# Shaping a minibinder against glutaredoxin

A tryptophan, next to a proline in a surface loop, marks this site on glutaredoxin. An exposed phenylalanine lies nearby, and charged side chains ring the patch.

Target sequence: MNSQWKSKIEEDVKNNEIMVYMRGSPQAPRCGFSAKVIRTLNELGRPFKSDDMDSDPELWSTLKEMNNWPTSPQIFIKGEFIGGCDIFVEMFQSGELHEKLGLQK

Starting design, a helical minibinder of 72 residues: QKLKTKAEINAAYDEISRQHDRAEEAGDAASWQELLRYIRAVIARLPKDSPPWKNLRVLARPVEKQIERLLQ

In silico complex, binder last:
């Protein structure tokens, strides 16, 4: 496991209410699941930070090992790993995401 | 045969990642079904209640849902 990436991930997750590891960027998502997460976040309207898992193979390998989650995207809310696209979208649709973030539906 | 070392588990993760990418690109139920079979085979080789065992069981659910969507 790459220690520099592990430390950076831990810092970004701690310092951002919503942290998304995705393929591509919010302006140019490279897969359908990453694109769907970004559309959902834009609808939600809350600030988030993202990082492109394809930018460094050590980032991708570190995330898989840390979270035991071998697929993209990977999403953290309030420092907690919640999973990927389907789980995130379900939380948004149910209003559970709004409750977790202290938002009105 | 059980997955015992970190390297063996990480190799299984890399193969799941590769199959997931192929299923997204192909977009057909058969590719997603192949991925699900592989995920289940990996789970069977992991210590019960270990973190990878738990998380891969959770990961299998959206794969199952994708197959259902594609077969509708």
């Amino acid at each position: 496991m790459n220690s520099q990436w592990k430390s950076k991930i831990e810092e970004d997750v701690k310092n951002n209410e919503i942290m998304v590891y995705m393929r591509g960027s919010p302006q140019a998502p490279r897969c359908g699941f990453s694109a769907k997460v970004i559309r959902t976040l834009n609808e939600l309207g809350r600030p988030f930070k993202s990082d492109d898992m394809d930018s460094d193979p050590e980032l991708w390998s570190t995330l898989k090992e840390m979270n035991n989650w071998p697929t993209s995207p990977q999403i953290f809310i309030k420092g907690e790993f919640i999973g990927g696209c389907d789980i995130f979208v379900e939380m948004f649709q149910s209003g559970e995401l709004h409750e977790k973030l202290g938002l009105q539906k | 045969q059980k997955l015992k070392t970190k390297a063996e588990i990480n190799a299984a993760y890399d193969e799941i990642s590769r199959q997931h990418d192929r299923a997204e690109e192909a977009g057909d139920a058969a590719s997603w079904q192949e991925l699900l079979r592989y995920i289940r085979a990996v789970i069977a080789r992991l210590p019960k209640d270990s973190p990878p065992w738990k998380n891969l069981r959770v990961l299998a659910r959206p794969v199952e849902k994708q197959i259902e969507r594609l077969l509708q």

Nothing here is measured in a lab: every structure is computed, and every effect is judged from the predicted interface. Each variant is made from the best design so far, called the working design, and compared with it. Glutaredoxin's residues are marked as the target's; all others belong to the binder.

## Around the phenylalanine and the loop

Problem 1. E24 in helix 1 lies against target F33. N55 in helix 3 touches target N68 and hydrogen-bonds to the backbone of target N67. What follows from E24F with N55L?

Solution. The predicted loss is large, and the binder cannot be placed reliably. Leucine's side chain cannot hydrogen-bond, a plausible cause, though either mutation could be responsible.

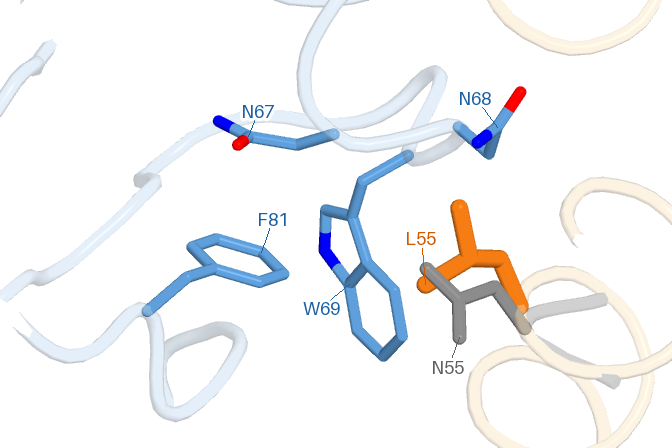
N55L overlaid on the earlier pose, with the old side chain gray, the new one orange, and target N67, N68 and W69 blue. Here and below, any dashes link polar atoms that lie close in one sampled model; some don't hold up in repeat predictions, and the text doesn't count them.

Problem 2. H20 in helix 1 rests on target F33 and T71, and P62 in helix 3 on target D86. How do H20F and P62I fare together?

Solution. They are predicted to be helpful, and both enter the working design. F20 keeps histidine's partners, while I62 adds target W69 and I87. Elsewhere, E24 gains hydrogen bonds to the target backbone at G32 and F33, N55 bonds to the backbone of target N68, and S17 loses its bond to target K64. Better nonpolar packing probably contributes, but neither mutation is isolated.

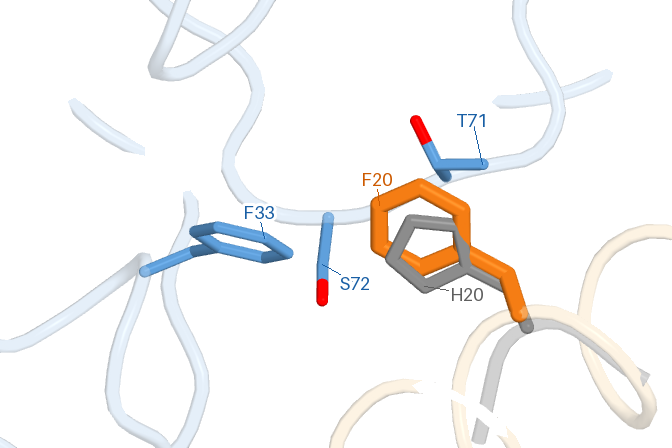
H20F beside target F33, T71 and S72.

## The polar rim

Problem 3. N10 in helix 1 only grazes target E65. What does N10W do?

Solution. The modelled interface deteriorates sharply, leaving no dependable placement. A bulky indole may not fit this polar edge.

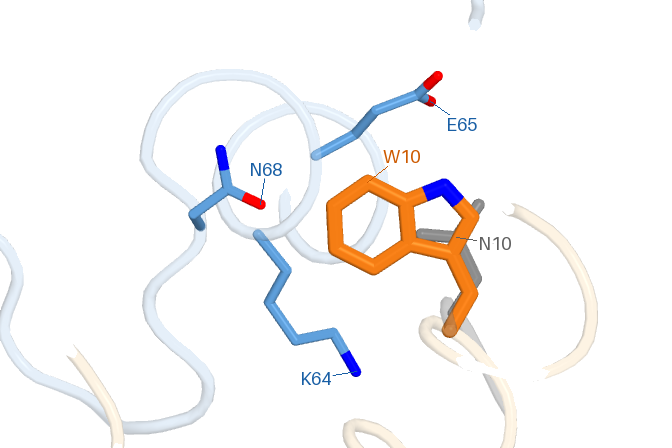
N10W with target K64, E65 and N68.

Problem 4. N10Q lengthens the same side chain, while K65L replaces a helix 3 lysine that forms a salt bridge with target E90. What is the effect?

Solution. This variant is expected to be a much weaker binder. Q10 merely brushes target N68, and L65 has no lasting partner. The lost charge pair is a likely cause, although Q10 may also cost something.

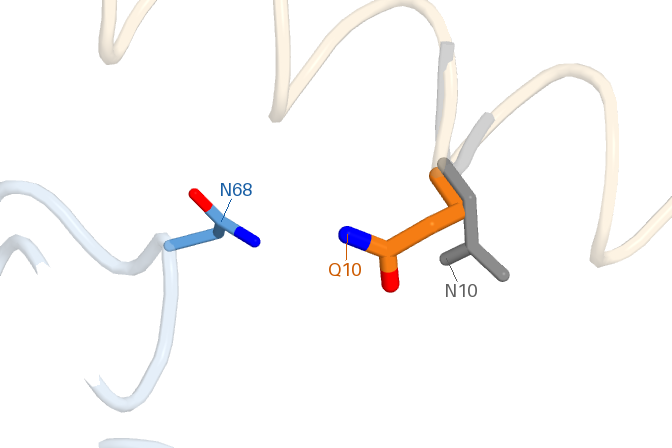
N10Q near target N68, with the old binder overlaid on the new pose.

Problem 5. S17 in helix 1 hydrogen-bonds to target W60, and R69 in helix 3 pairs with the charge of target D86. How does S17I with R69K compare?

Solution. The pair is predicted to be very damaging, and no reliable complex emerges. Lysine keeps the positive charge, so suspicion falls on isoleucine, which replaces a small hydroxyl-bearing side chain with branched hydrocarbon.

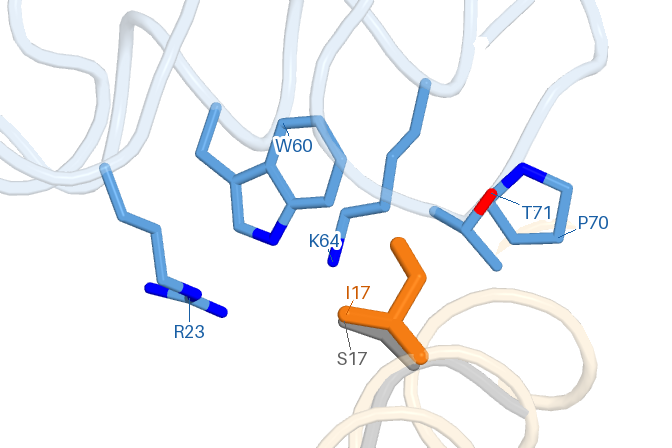
S17I overlaid on the earlier pose, among target W60, K64 and P70.

Problem 6. K6 in helix 1 forms a salt bridge with target E65. E24 touches target C31 and F33 and bonds to the nearby backbone. What comes of K6E with E24F?

Solution. A large predicted loss results. E6 sits against the like charge of target E65, while F24 lies on target G32 and F33 without the hydrogen bonds. Repulsion is a reasonable explanation, but the new ring could share the blame.

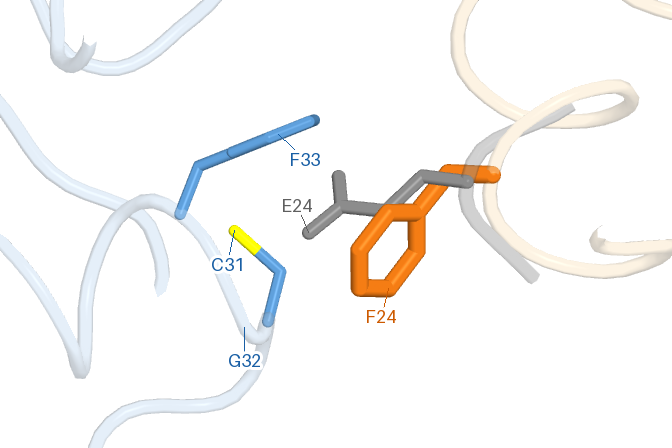
E24F beside target C31, G32 and F33.

## Around target N68

Problem 7. P51 in helix 3 skims target N68. N55 bonds to the target backbone at N67 and N68 and leans on target N68 and W69. What do P51D and N55L do?

Solution. They are predicted to be very harmful, and the binder's position becomes uncertain. Both variants containing N55L behave this way, suggesting that the amide matters, though it is never changed alone.

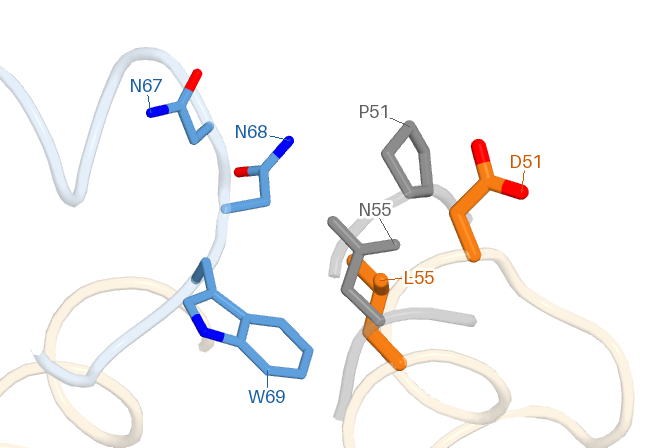
N55L and P51D with target N67, N68 and W69.

Problem 8. P52 in helix 3 sits against target N68. How does P52T fare?

Solution. The modelled interface deteriorates greatly. T52 hydrogen-bonds to target N68, and Y13 gains contacts with the loop, but N55 loses its bond to the backbone of target N67. Proline's rigidity may hold this part of the helix in a geometry worth more than the new bonds.

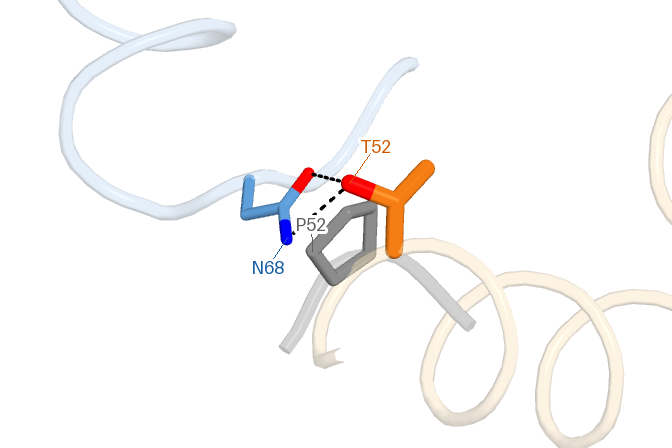
P52T next to target N68.

Problem 9. Y13 in helix 1 touches target K64, N68 and P70, hydrogen-bonding to that asparagine. E24 still bonds to the target backbone at G32 and F33. What happens with Y13L and E24A?

Solution. The pair is predicted to be tolerated, with little change, and the working design stays as it is. L13 still meets target N68 and P70, while A24 scarcely reaches target F33. W32 in helix 2 loses target F33, and S17 gains packing with target P70. The hydrogen bonds of Y13 and E24 appear dispensable, unless the mutations offset each other.

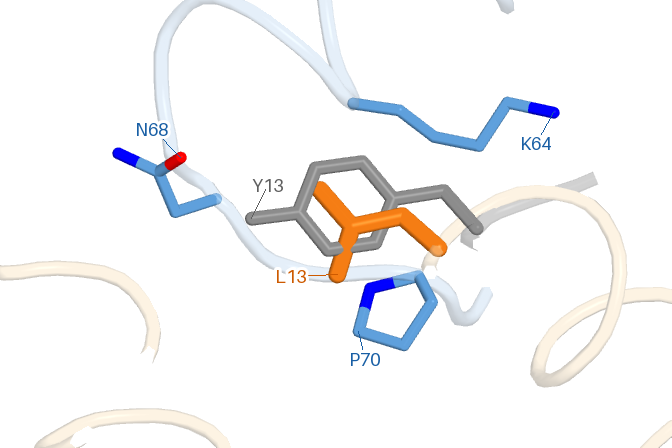
Y13L with target K64, N68 and P70.

Problem 10. K6R keeps the positive charge that pairs with target E65. What is the result?

Solution. A much weaker binder is expected. R6 touches target E65 without a salt bridge and hydrogen-bonds to target N68. Y13 shifts its own bond to that asparagine's backbone and loses target K64. Charge alone seems insufficient, perhaps because the broader guanidinium rearranges its neighbors.

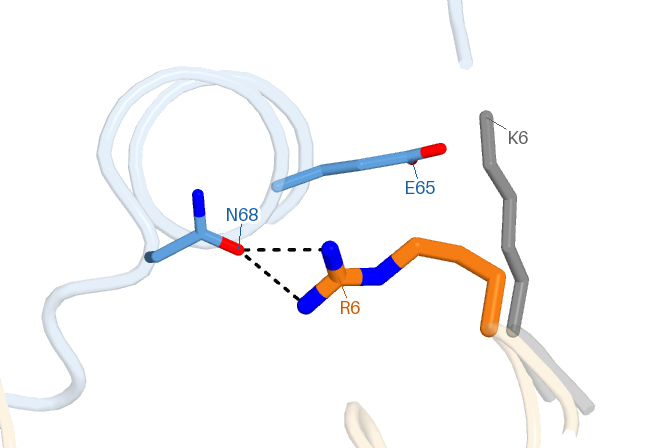
K6R with target E65 and N68.

## Target D86 and the loop proline

Problem 11. Neither A26 in helix 1 nor Q66 in helix 3 contacts the target consistently. What do A26L and Q66Y bring?

Solution. The modelled interface improves, and both join the working design. L26 still has no steady partner, but Y66 lies against target F33 and D86 and hydrogen-bonds to the aspartate. I62 loses target I87, and R69 loses its salt bridge to target D86. Tyrosine plausibly suits this mixed surface, offering a ring to the phenylalanine and a hydroxyl to the acid, though this variant cannot apportion the credit.

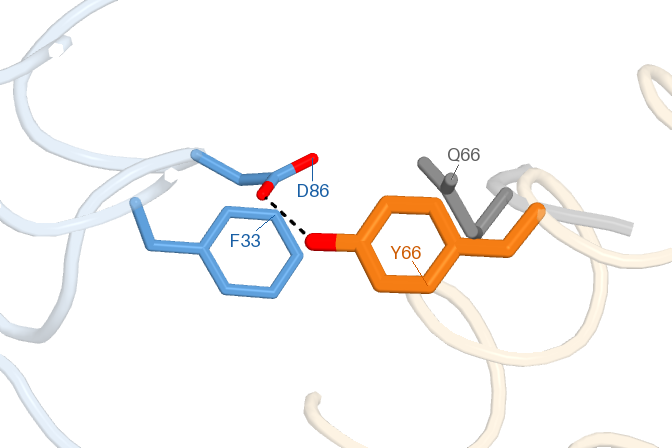
Q66Y beside target F33 and D86.

Problem 12. In helix 1, I16 rests on target P70 and S17 bonds to target W60. How does I16V with S17W fare?

Solution. The predicted loss is large, with no trustworthy arrangement of the two proteins. Tryptophan may overfill serine's space, and valine may thin the packing on the proline.

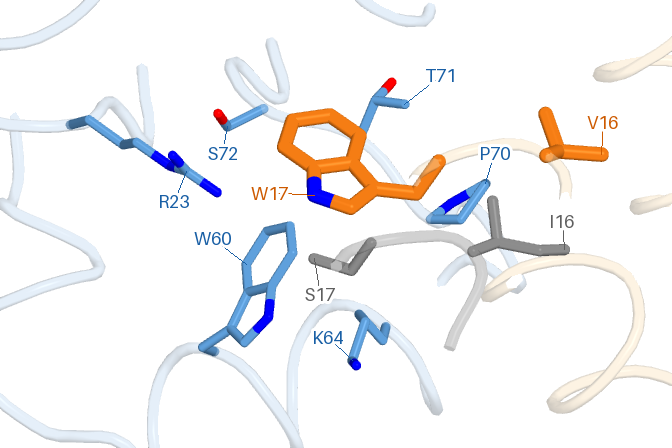
S17W and I16V among target W60, K64, P70 and T71.

Problem 13. Y13 touches target K64, N68 and P70, while Y66 spans target F33 and D86. What follows from Y13L with Y66D?

Solution. The combination is predicted to be harmful. L13 retains target N68 and P70, but D66 gives up the ring's contacts and puts negative charge near target D86. Since Y13L is tolerated alongside E24A, Y66D is the likelier cause.

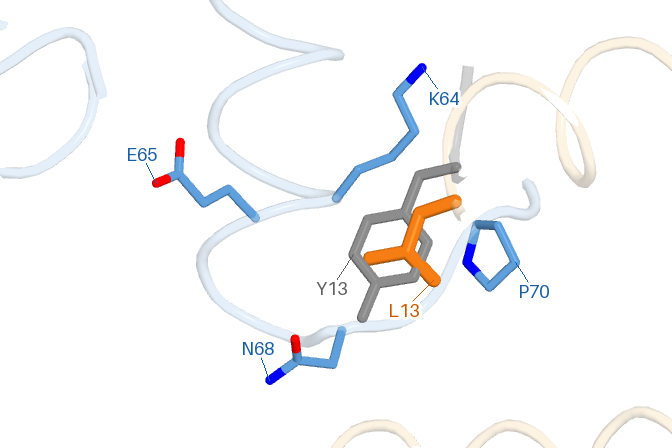
Y13L among target K64, E65, N68 and P70.

Problem 14. S17 bonds to target W60, and P51 lightly brushes target N68. What do S17Y and P51M do?

Solution. They are predicted to be severely damaging, and the binder finds no convincing position. Every variant that enlarges S17 ends this way, which points to crowding, although each carries a second mutation.

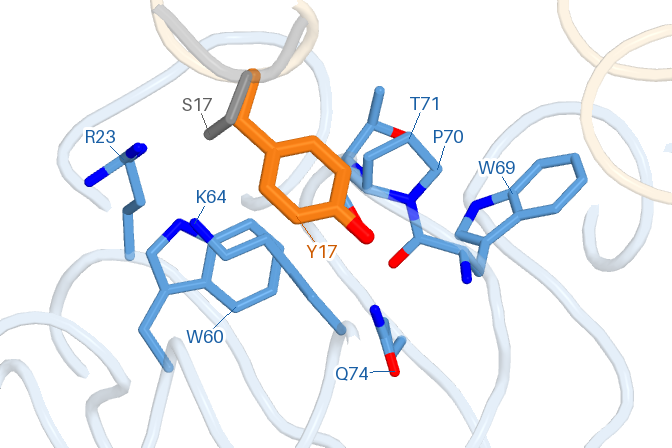
S17Y overlaid on the earlier pose, near target R23, W60, K64 and P70.

Problem 15. I16 lies against target P70. What does I16F do?

Solution. The variant is expected to be a far weaker binder. F16 still meets target P70, but I62 loses target W69. The larger, flat ring may shift how the helices sit on the loop.

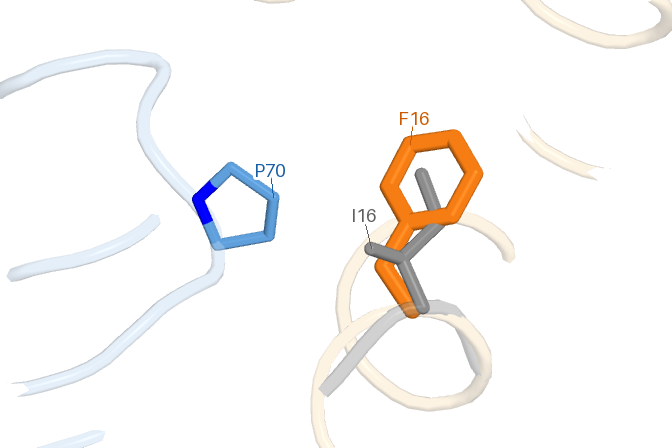
I16F against target P70.

Problem 16. Y66 touches target F33 and hydrogen-bonds to target D86. How does Y66V compare?

Solution. It brings a predicted loss. V66 makes no lasting target contact, although I62 regains target I87. Because L26 remains in place, this comparison supports a contribution from tyrosine itself, probably through its reach.

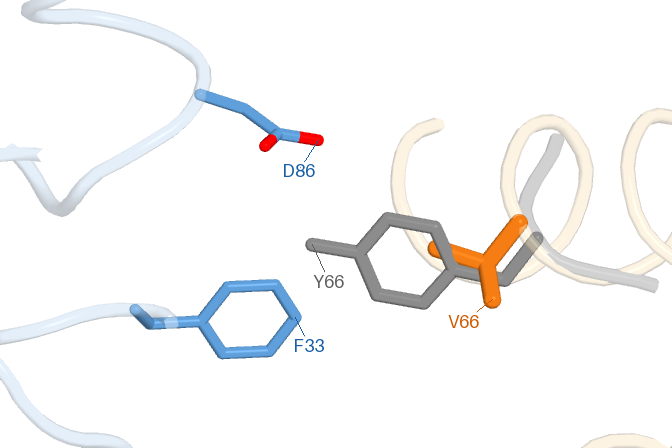
Y66V with target F33 and D86.

## The edge of the loop

Problem 17. P51 makes only glancing contact with target N68. What does P51Q do?

Solution. It is predicted to be advantageous and enters the working design. Q51 also only grazes target N68, so its contacts do not explain the gain.

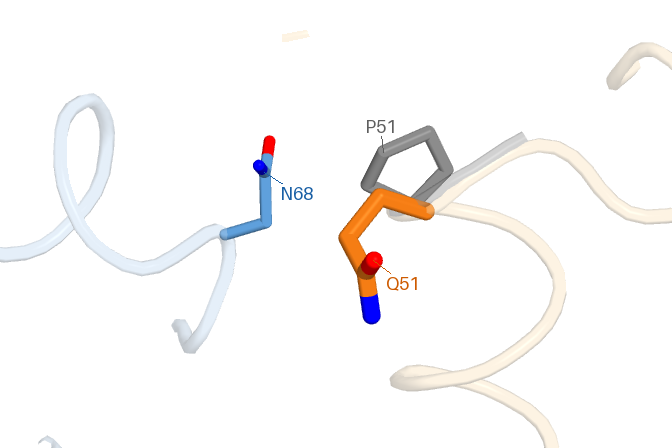
P51Q near target N68.

## The whole interface

The best design overall carries H20F, A26L, P51Q, I62 in place of P62, and Q66Y. Its interface is modelled with confidence, and it is expected to be a much stronger binder than the starting design.

Final sequence: QKLKTKAEINAAYDEISRQFDRAEELGDAASWQELLRYIRAVIARLPKDSQPWKNLRVLARIVEKYIERLLQ

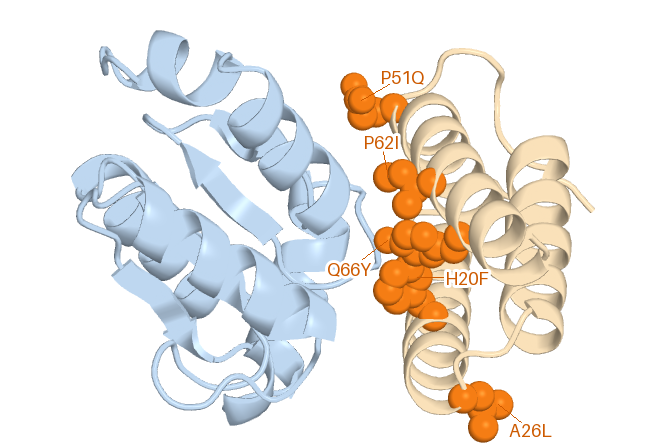
The final complex, with the target pale blue, the binder pale orange, and side chains that differ from the start as orange spheres.

The predictions favor a fitted nonpolar surface over target W69, P70 and T71, supplied by I16, L56, V58, L59 and I62, with tyrosine or apparently leucine at position 13. Around target F33 they favor the aromatic rings of F20, W32 and Y66, the last also bonding to target D86.

Beside that core, they favor a small S17 bonding to target W60, an N55 amide facing the loop backbone, and proline at position 52. At the rim, D14, D21 and K65 complement target K64, R23 and E90, respectively. N10 bonds to target E65 in the final model; K6 no longer forms its salt bridge there, though the earlier predictions favor keeping lysine.

They disfavor bulk at positions 10 and 17, phenylalanine at 16, leucine at 55 or 65, and acids facing target E65 or D86, with the caution that several of these lessons rest on paired mutations.